# A helical minibinder against a BrnT family toxin

The target, a BrnT family toxin from Pseudomonadota: MSGGADTKLEWDQAKAETNEAKHGVSFERARASEFDTALIVEDDRADYGETRLVAIGLIGSRVHVIVYTERGDTCRVISLRKANRREIDIYVQSF

The starting design, a minibinder of 76 residues: EEEEEEEEEEEERIENAIILFYLFKKYIRKVKSKGKKKKLKRVLKRLYRIFKSTGNEELAEEVERLIREVEKEEEQ

Predicted starting complex, target first:
Amino acid sequence: MSGGADTKLEWDQAKAETNEAKHGVSFERARASEFDTALIVEDDRADYGETRLVAIGLIGSRVHVIVYTERGDTCRVISLRKANRREIDIYVQSF
Amino acid sequence: EEEEEEEEEEEERIENAIILFYLFKKYIRKVKSKGKKKKLKRVLKRLYRIFKSTGNEELAEEVERLIREVEKEEEQ
Repeated sequence: MSGGADTKLEWDQAKAETNEAKHGVSFERARASEFDTALIVEDDRADYGETRLVAIGLIGSRVHVIVYTERGDTCRVISLRKANRREIDIYVQSF
Repeated sequence: EEEEEEEEEEEERIENAIILFYLFKKYIRKVKSKGKKKKLKRVLKRLYRIFKSTGNEELAEEVERLIREVEKEEEQ
């Protein structure tokens, strides 16, 4: 079970505080993400020089949405929130 | 007050597991990939353990039945 055990996560602390104020979720929760079973989608509409990824997957018993970028072996978390019902449906249907 | 939060967290875990279980039950016939079926079993076993550990025996049995259905289809 290799899930998020080897995933290196980083983030800007000010952004983490803003995200927690807005969504009620600490970026620290991303460390428990089940990336092995997550649906991962690229957001290639933006062309600001970095690839944004969206992971819809479990943290604990609840489906979350993590927006992040990859830098080498590190994932930089941009946003984290609980998934809404439509996103949970999408996650389940991705199996 | 904080002691009450632990019990509230357990109820939230149960509610989340129930939602996931019924969604998986709704869409299980659409799961085609053997690799995806293996991942599906991992998530279902997690739901089973949540229901079992929280005393929700009827739901645990329903999840177990679904796991067996997935295992049966792996042999296709």

The site centres on a nonpolar patch where the target's C-terminal helix, bearing I88, Y91 and V92, meets its strand residues L58 and V63 and its last residue, F95. Around this patch the target presents a polar rim, with S61 and R62 along one stretch and a loop carrying E34, D36 and T37 along another. The binder covers the site with its first two helices.

All structures and outcomes described here come from computation, and none from a binding experiment. Each round edits the best design so far, called the parent, and is judged against it.

## The polar rim

Round 1 makes R13->H + N16->H in the binder's first helix, where R13 only grazes the target's S61 and N16 rests against its S61 and R62. The pair ranks worse than the parent. H13 forms a backbone hydrogen bond with S61, while H16 hydrogen-bonds to R62 and lies against it but leaves S61. The new bonds apparently do not repay what is lost, though this round alone cannot say which edit is responsible.

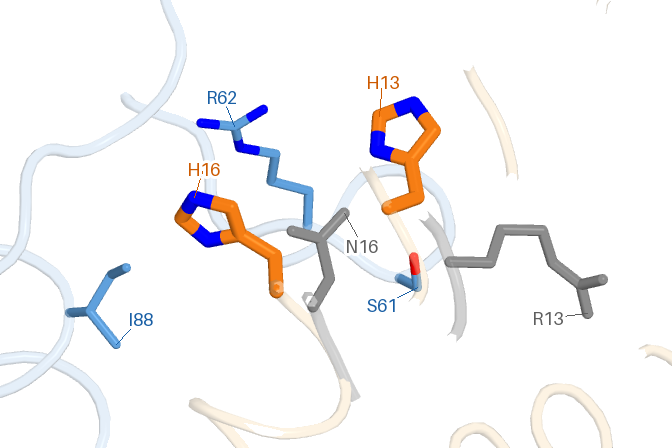
R13->H + N16->H near the target's S61, R62 and I88, with old side chains in gray, new ones in orange and target residues in blue. Here and below, any dashes link polar atoms that lie close in one sampled model; the text counts only contacts that most of the models share.

Round 2 tries N16->Q, lengthening by one methylene the amide that touches the target's S61 and R62. The edit is predicted to destabilize the complex. Q16 stays against R62 and hydrogen-bonds to it, but no longer meets S61. Since the functional group is unchanged, reach is the likely problem.

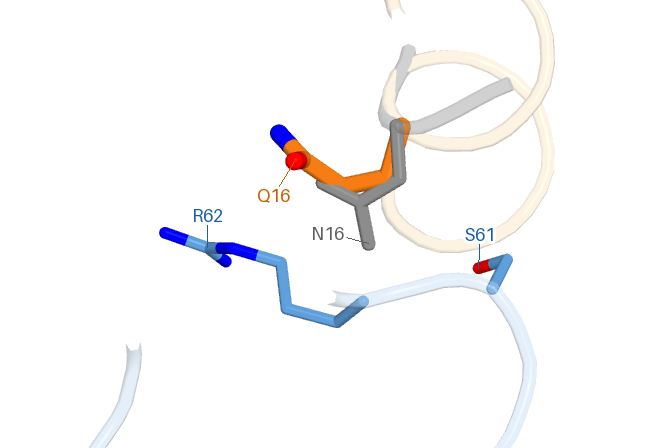
N16->Q beside the target's S61 and R62.

Round 3 moves to the binder's second helix with K39->I. The lysine hydrogen-bonds to the backbone of the target's D36 and lies along its T37 and F95. This variant ranks far worse, and it cannot be placed reliably on the target. Isoleucine lacks a polar tip and branches close to the backbone, and either feature might suit a helix at the rim poorly.

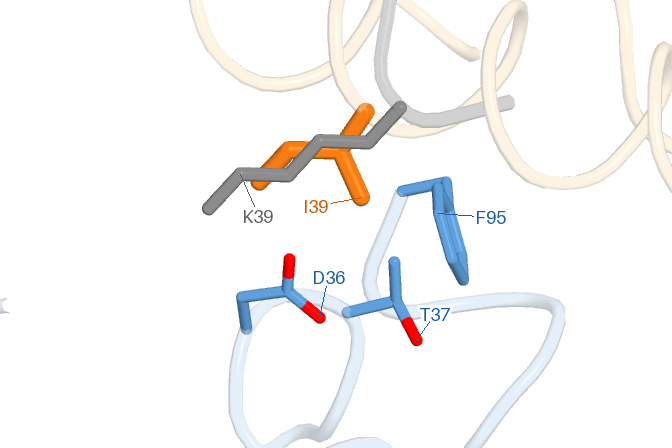
K39->I with the target's D36, T37 and F95.

In round 4, N16->F puts an aromatic ring where the small amide meets the target's S61 and R62. The design is predicted to bind more weakly. F16 touches only R62, and the binder's R13 picks up a backbone hydrogen bond to S61. A larger nonpolar surface seems to be no substitute for the fit of asparagine.

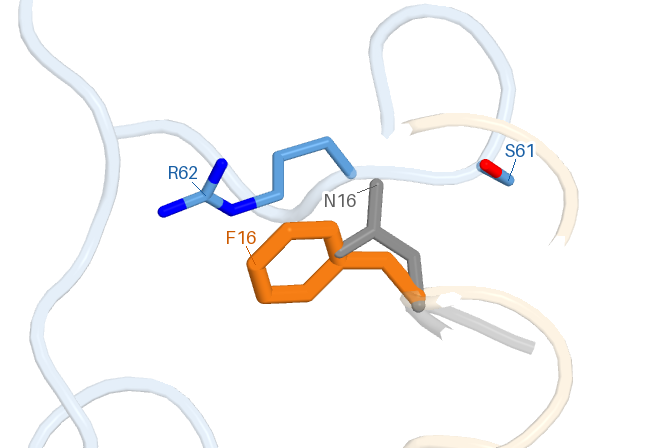
N16->F next to the target's S61 and R62.

Round 5, K39->V, shortens the side chain that reaches the target's D36 backbone, T37 and F95. It ranks worse, and no dependable binding arrangement emerges. Valine shares isoleucine's early branching and nonpolar character, so a common cause is plausible, although the setback is smaller.

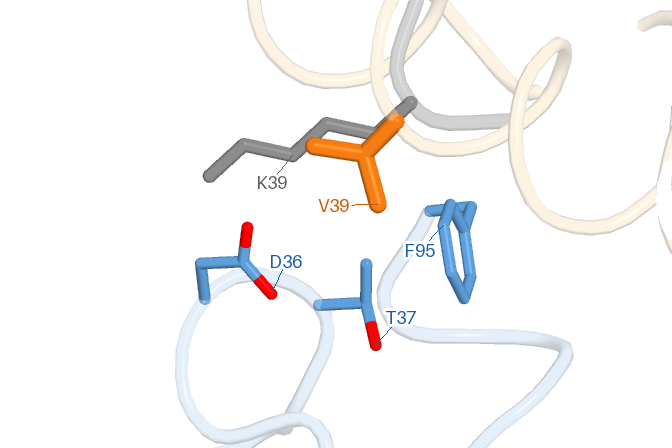
K39->V near the target's D36, T37 and F95.

Round 6 makes N16->H alone, again replacing the asparagine that sits against the target's S61 and R62. The edit is expected to hurt. H16 leans on R62, hydrogen-bonds to it and extends to the target's I88, but gives up S61. Histidine here is thus unfavourable even without the R13 edit of round 1, perhaps because the ring fits this spot less well despite its added contacts.

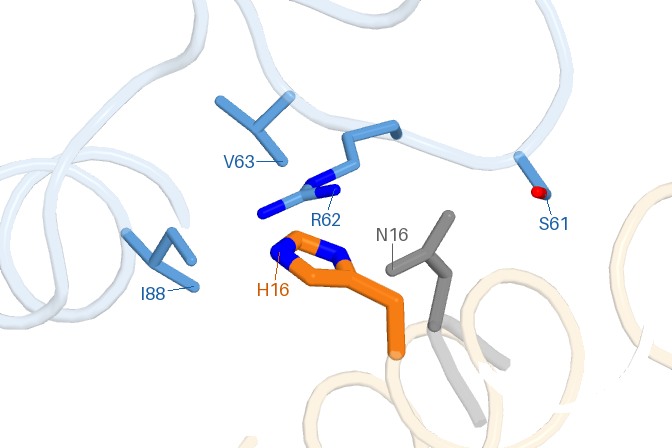
N16->H among the target's S61, R62, V63 and I88.

## The nonpolar patch and its border

Round 7 introduces L20->K in the binder's first helix, where leucine nestles against the target's V63 and Y91. The variant is predicted to bind far more weakly, and its position on the target is uncertain. The likely cost is burial of a charge: lysine would have to shed water in a largely nonpolar setting.

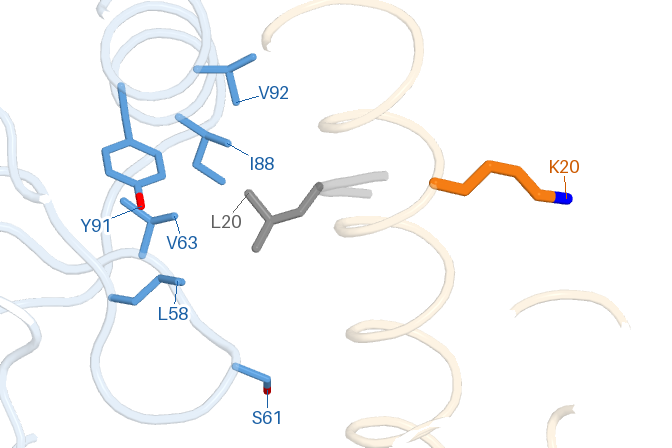
L20->K, with the variant laid onto the parent's pose, among the target's L58, S61, V63, I88, Y91 and V92.

Round 8 tests L20->N, offering a neutral amide in place of the leucine on the target's V63 and Y91. It ranks far worse, again without a trustworthy model of the complex. Charge therefore cannot be the whole explanation at this position. Both results suggest that the patch needs a hydrophobic partner.

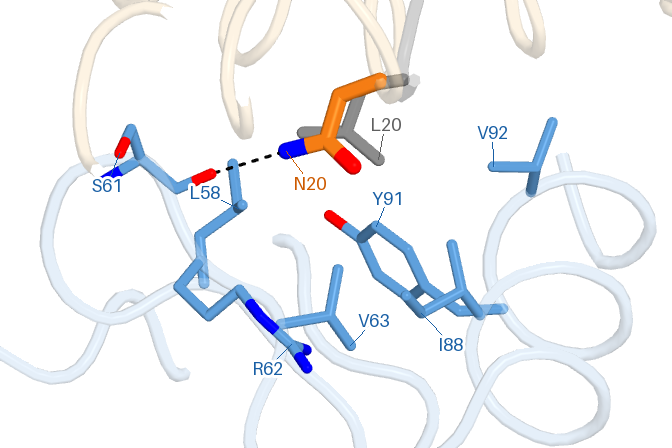
L20->N with the target's L58, V63, I88, Y91 and neighbouring residues.

Round 9 reverses a charge with K39->E, at the lysine that bonds to the target's D36 backbone and touches its T37 and F95. The ranking is essentially unchanged, and the parent is retained. E39 loses the hydrogen bond but still lies against T37 and F95. Neither that bond nor the positive charge appears essential. What lysine and glutamate share is a flexible stem, unbranched near the backbone, with a tip that is comfortable in water.

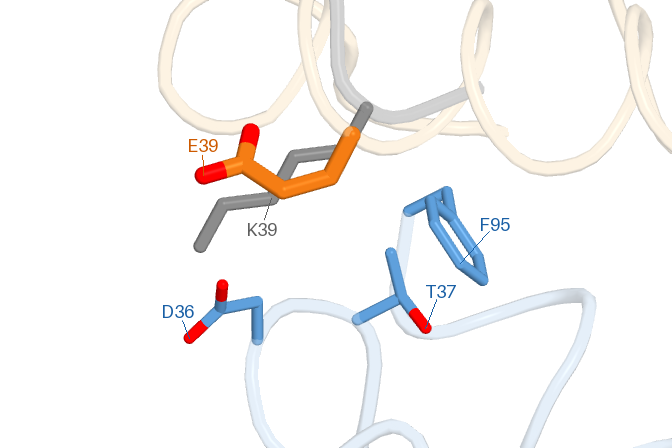
K39->E alongside the target's D36, T37 and F95.

In round 10, V43->R replaces a valine of the binder's second helix that sits among the target's T37, L58 and F95. The edit is predicted to destabilize the complex severely, leaving no clear docking geometry. A space suited to valine probably has neither the room nor the polarity for arginine.

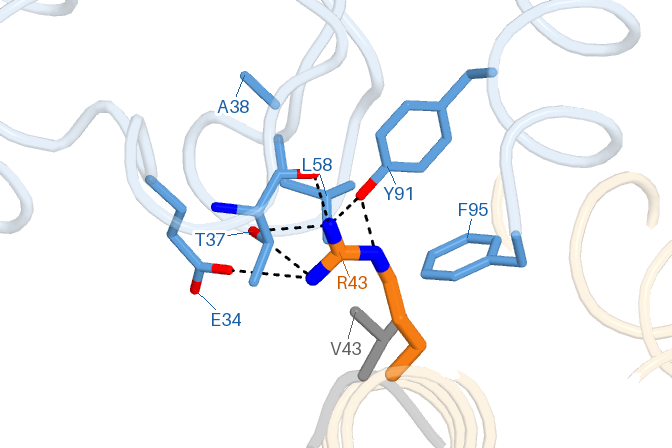
V43->R amid the target's E34, T37, A38, L58, Y91 and F95.

## Around the target's S61 and F95

Round 11 trims the binder's contact with the target's S61 and R62 to a methyl group through N16->A. The result ranks worse. A16 touches only R62, while the binder's R13 gains a backbone hydrogen bond to S61 and its L20 shifts from the target's V63 to L58. Smaller and larger replacements alike have fallen behind, which suggests that asparagine has a suitable size and shape for this spot.

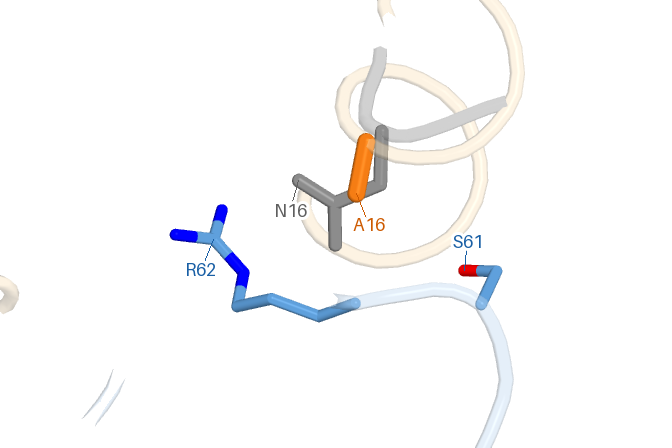
N16->A by the target's S61 and R62.

Round 12 makes L40->P in the binder's second helix, at a leucine that touches the target's F95. Weaker binding is predicted. P40 still meets F95, but the binder's V31 and K36 both lose it, and K36 also loses its hydrogen bond to the target's S94 backbone. The binder's K38 instead settles against the target's T37 and bonds to the backbone of T37 and A38. Proline cannot donate a helical hydrogen bond, so it probably distorts the segment that cups F95.

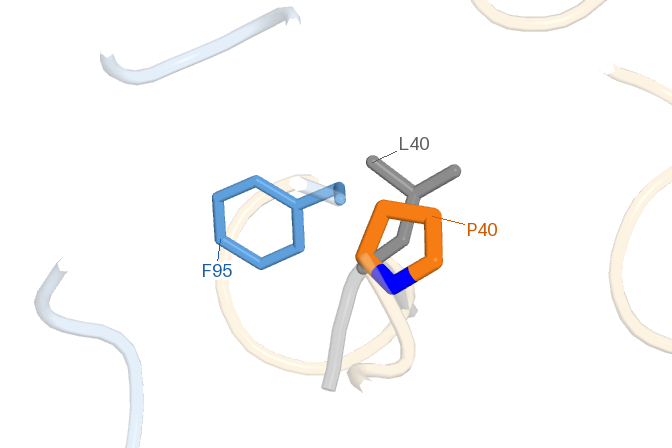
L40->P and the target's F95.

## The third helix and the target's C-terminus

Round 13 makes E74->I in the binder's third helix, where the glutamate has no lasting contact with the target. The design ranks better and becomes the parent. I74 also stays clear of the target, and the binder's L40 loses its contact with the target's F95. The contacts do not explain the gain, though an effect on the binder's own fold is possible.

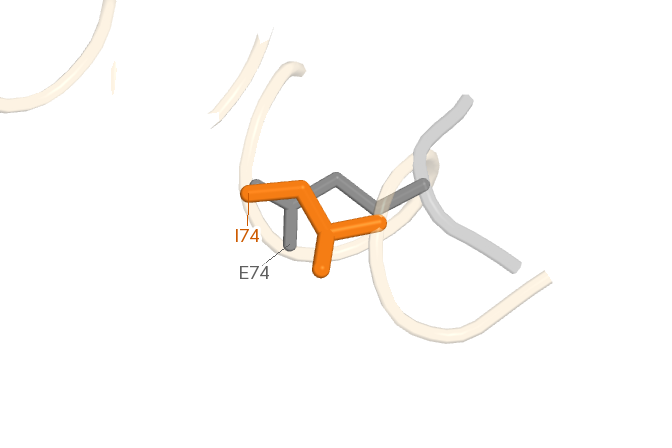
E74->I, with no target residue near enough to be drawn.

Round 14 applies K39->L to this new parent, in which the lysine rests on the target's F95. The edit is expected to hurt. L39 keeps that contact, and the binder's R13 gains a backbone hydrogen bond to the target's S61. Leucine is well suited to helices, so the early branching of isoleucine and valine cannot account for every loss here. The missing charged tip is the likelier common factor.

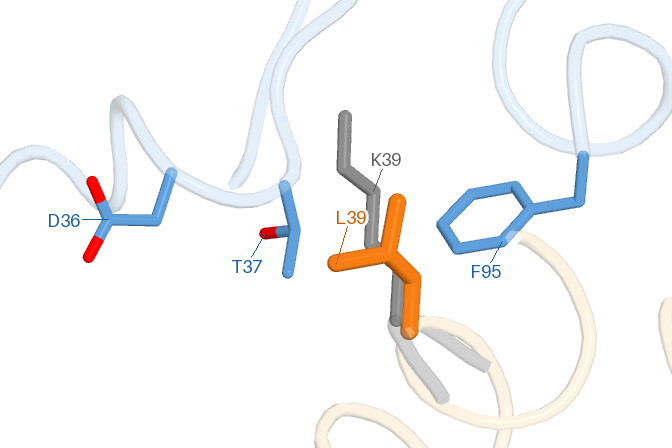
K39->L beside the target's D36, T37 and F95.

Round 15 brings Y27->R to the binder's first helix, where tyrosine lies against the target's V92 and Q93. The variant is predicted to bind more tightly, and the edit is carried forward. R27 preserves both contacts and adds hydrogen bonds to the backbone of Q93 and F95. Elsewhere in the binder, R13 gains a backbone hydrogen bond to the target's S61, F24 reaches its Y91, and L40 returns to its F95. Arginine plausibly suits the end of the target's helix, where its stem can cover V92 while its guanidinium group donates to exposed carbonyls.

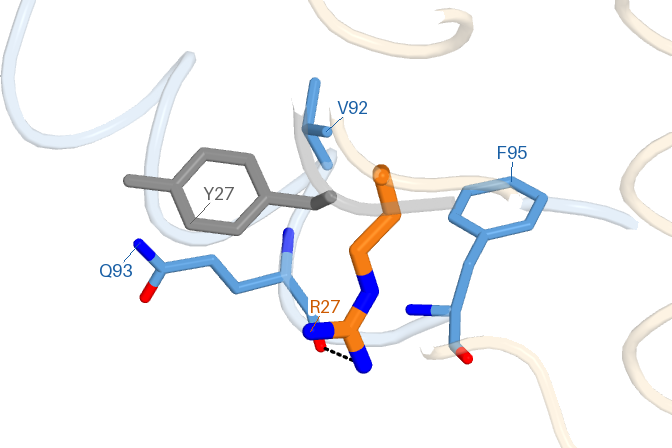
Y27->R with the target's V92, Q93 and F95.

## The acidic loop and the helix end

Round 16 combines R27->V + R46->A. The binder's R27 touches the target's V92 and Q93 and bonds to its C-terminal backbone, while R46 forms a salt bridge with the target's E34 and bonds to its G60 backbone. The pair ranks far worse. V27 retains only V92, and A46 makes no persistent contact. Losing polar anchors on both helices is the likely cause, but their shares cannot be separated.

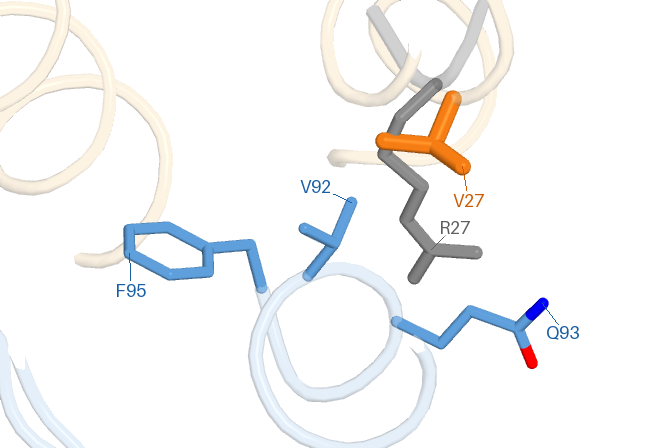
R27->V near the target's V92, Q93 and F95.

Round 17 makes R42->S, at a binder arginine that in this parent pairs with the target's D36 and lies against its T37. The variant ranks about level with the parent and is not adopted. S42 loses the salt bridge and merely brushes T37. That ion pair may be worth little, as often happens where water competes for both charges.

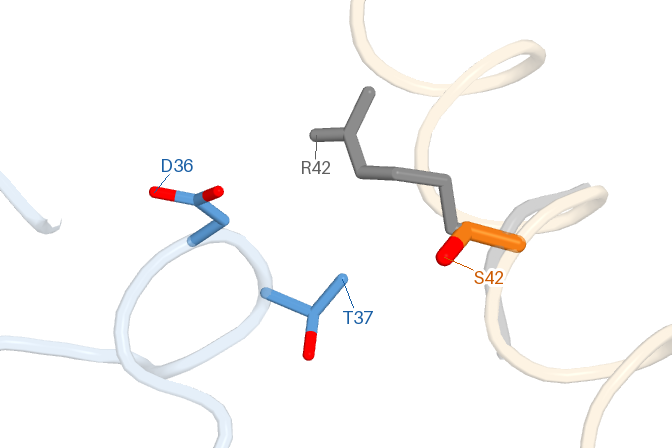
R42->S next to the target's D36 and T37.

Round 18 joins R46->K + I50->F in the binder's second helix. R46 engages the target's E34 and G60 backbone, and I50 touches its S61. Together the edits are predicted to stabilize the complex, and both enter the parent. K46 keeps the salt bridge to E34 without the bond to G60, and F50 rests on S61. The binder's R13 and N16 let go of S61, and its E12 switches salt-bridge partner from the target's K82 to R62. The broad ring may cover the S61 loop better, but neither edit is tested alone. Contact between N16 and S61 is evidently dispensable in this setting.

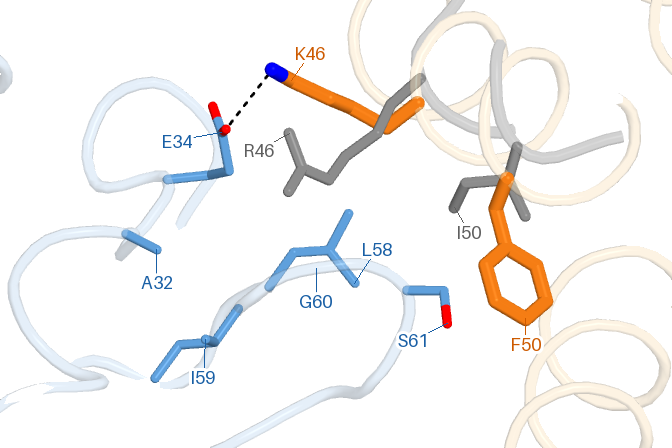
R46->K + I50->F with the target's A32, E34, L58, I59, G60 and S61.

Round 19 pairs R27->I + R42->Y. The binder's R27 holds the target's V92, Q93 and F95, and R42 meets its D36 and T37. The design ranks worse, so the parent stands. I27 touches only V92, while Y42 trades the D36 salt bridge for a hydrogen bond to the target's E34 and lies against E34 and T37. The binder's I19 and L20 reach the target's R85 and Y91 respectively, and its K39 leaves F95 to bond with the D36 backbone. Because position 42 tolerates serine, the lost hydrogen bonds of R27 are the likelier cause, though tyrosine could carry its own cost.

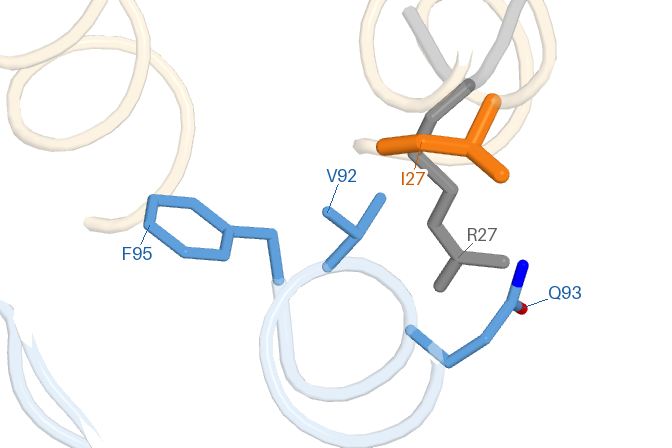
R27->I beside the target's V92, Q93 and F95.

## The interface as a whole

The best design is the parent established in round 18. It carries Y27->R + R46->K + I50->F + E74->I, ranks far better than the start, and has a confidently predicted interface.

Its sequence: EEEEEEEEEEEERIENAIILFYLFKKRIRKVKSKGKKKKLKRVLKKLYRFFKSTGNEELAEEVERLIREVEKEIEQ

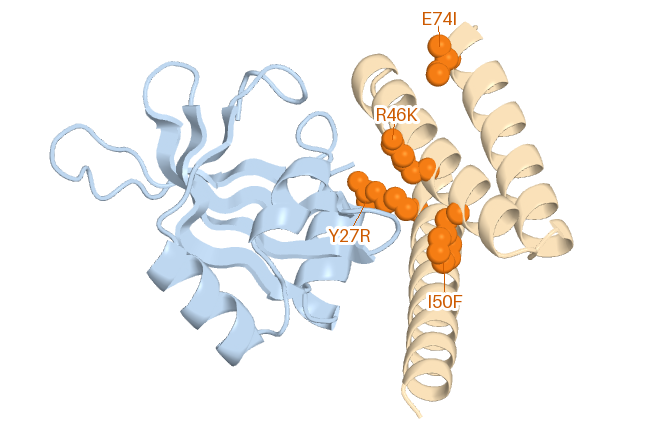
The whole final complex, with the target in pale blue, the binder in pale orange and side chains that differ from the start as orange spheres.

The predictions favour a hydrophobic centre. The binder's L20 covers the target's V63, its L23 and F24 lie on the target's C-terminal helix, and its compact V43 fits among the target's T37, L58 and F95. Polar replacements at 20 and arginine at 43 are among the costliest edits. The binder's F24, V31, K36, K39 and L40 help enclose F95, and proline at 40 is best avoided.

At the rim, the predictions favour asparagine at binder position 16 and a flexible, charged side chain of either sign at 39, where aliphatic residues fare poorly. Arginine is preferred at 27, within reach of the target's C-terminal backbone. Lysine at 46 and phenylalanine at 50 are favoured as a pair, facing the target's E34 and S61, while the salt bridge from 42 appears optional. Isoleucine at 74 is expected to help for reasons the contacts do not reveal. An added hydrogen bond is no assurance of a better design here, since the size and shape of the side chain that carries it also seem to matter.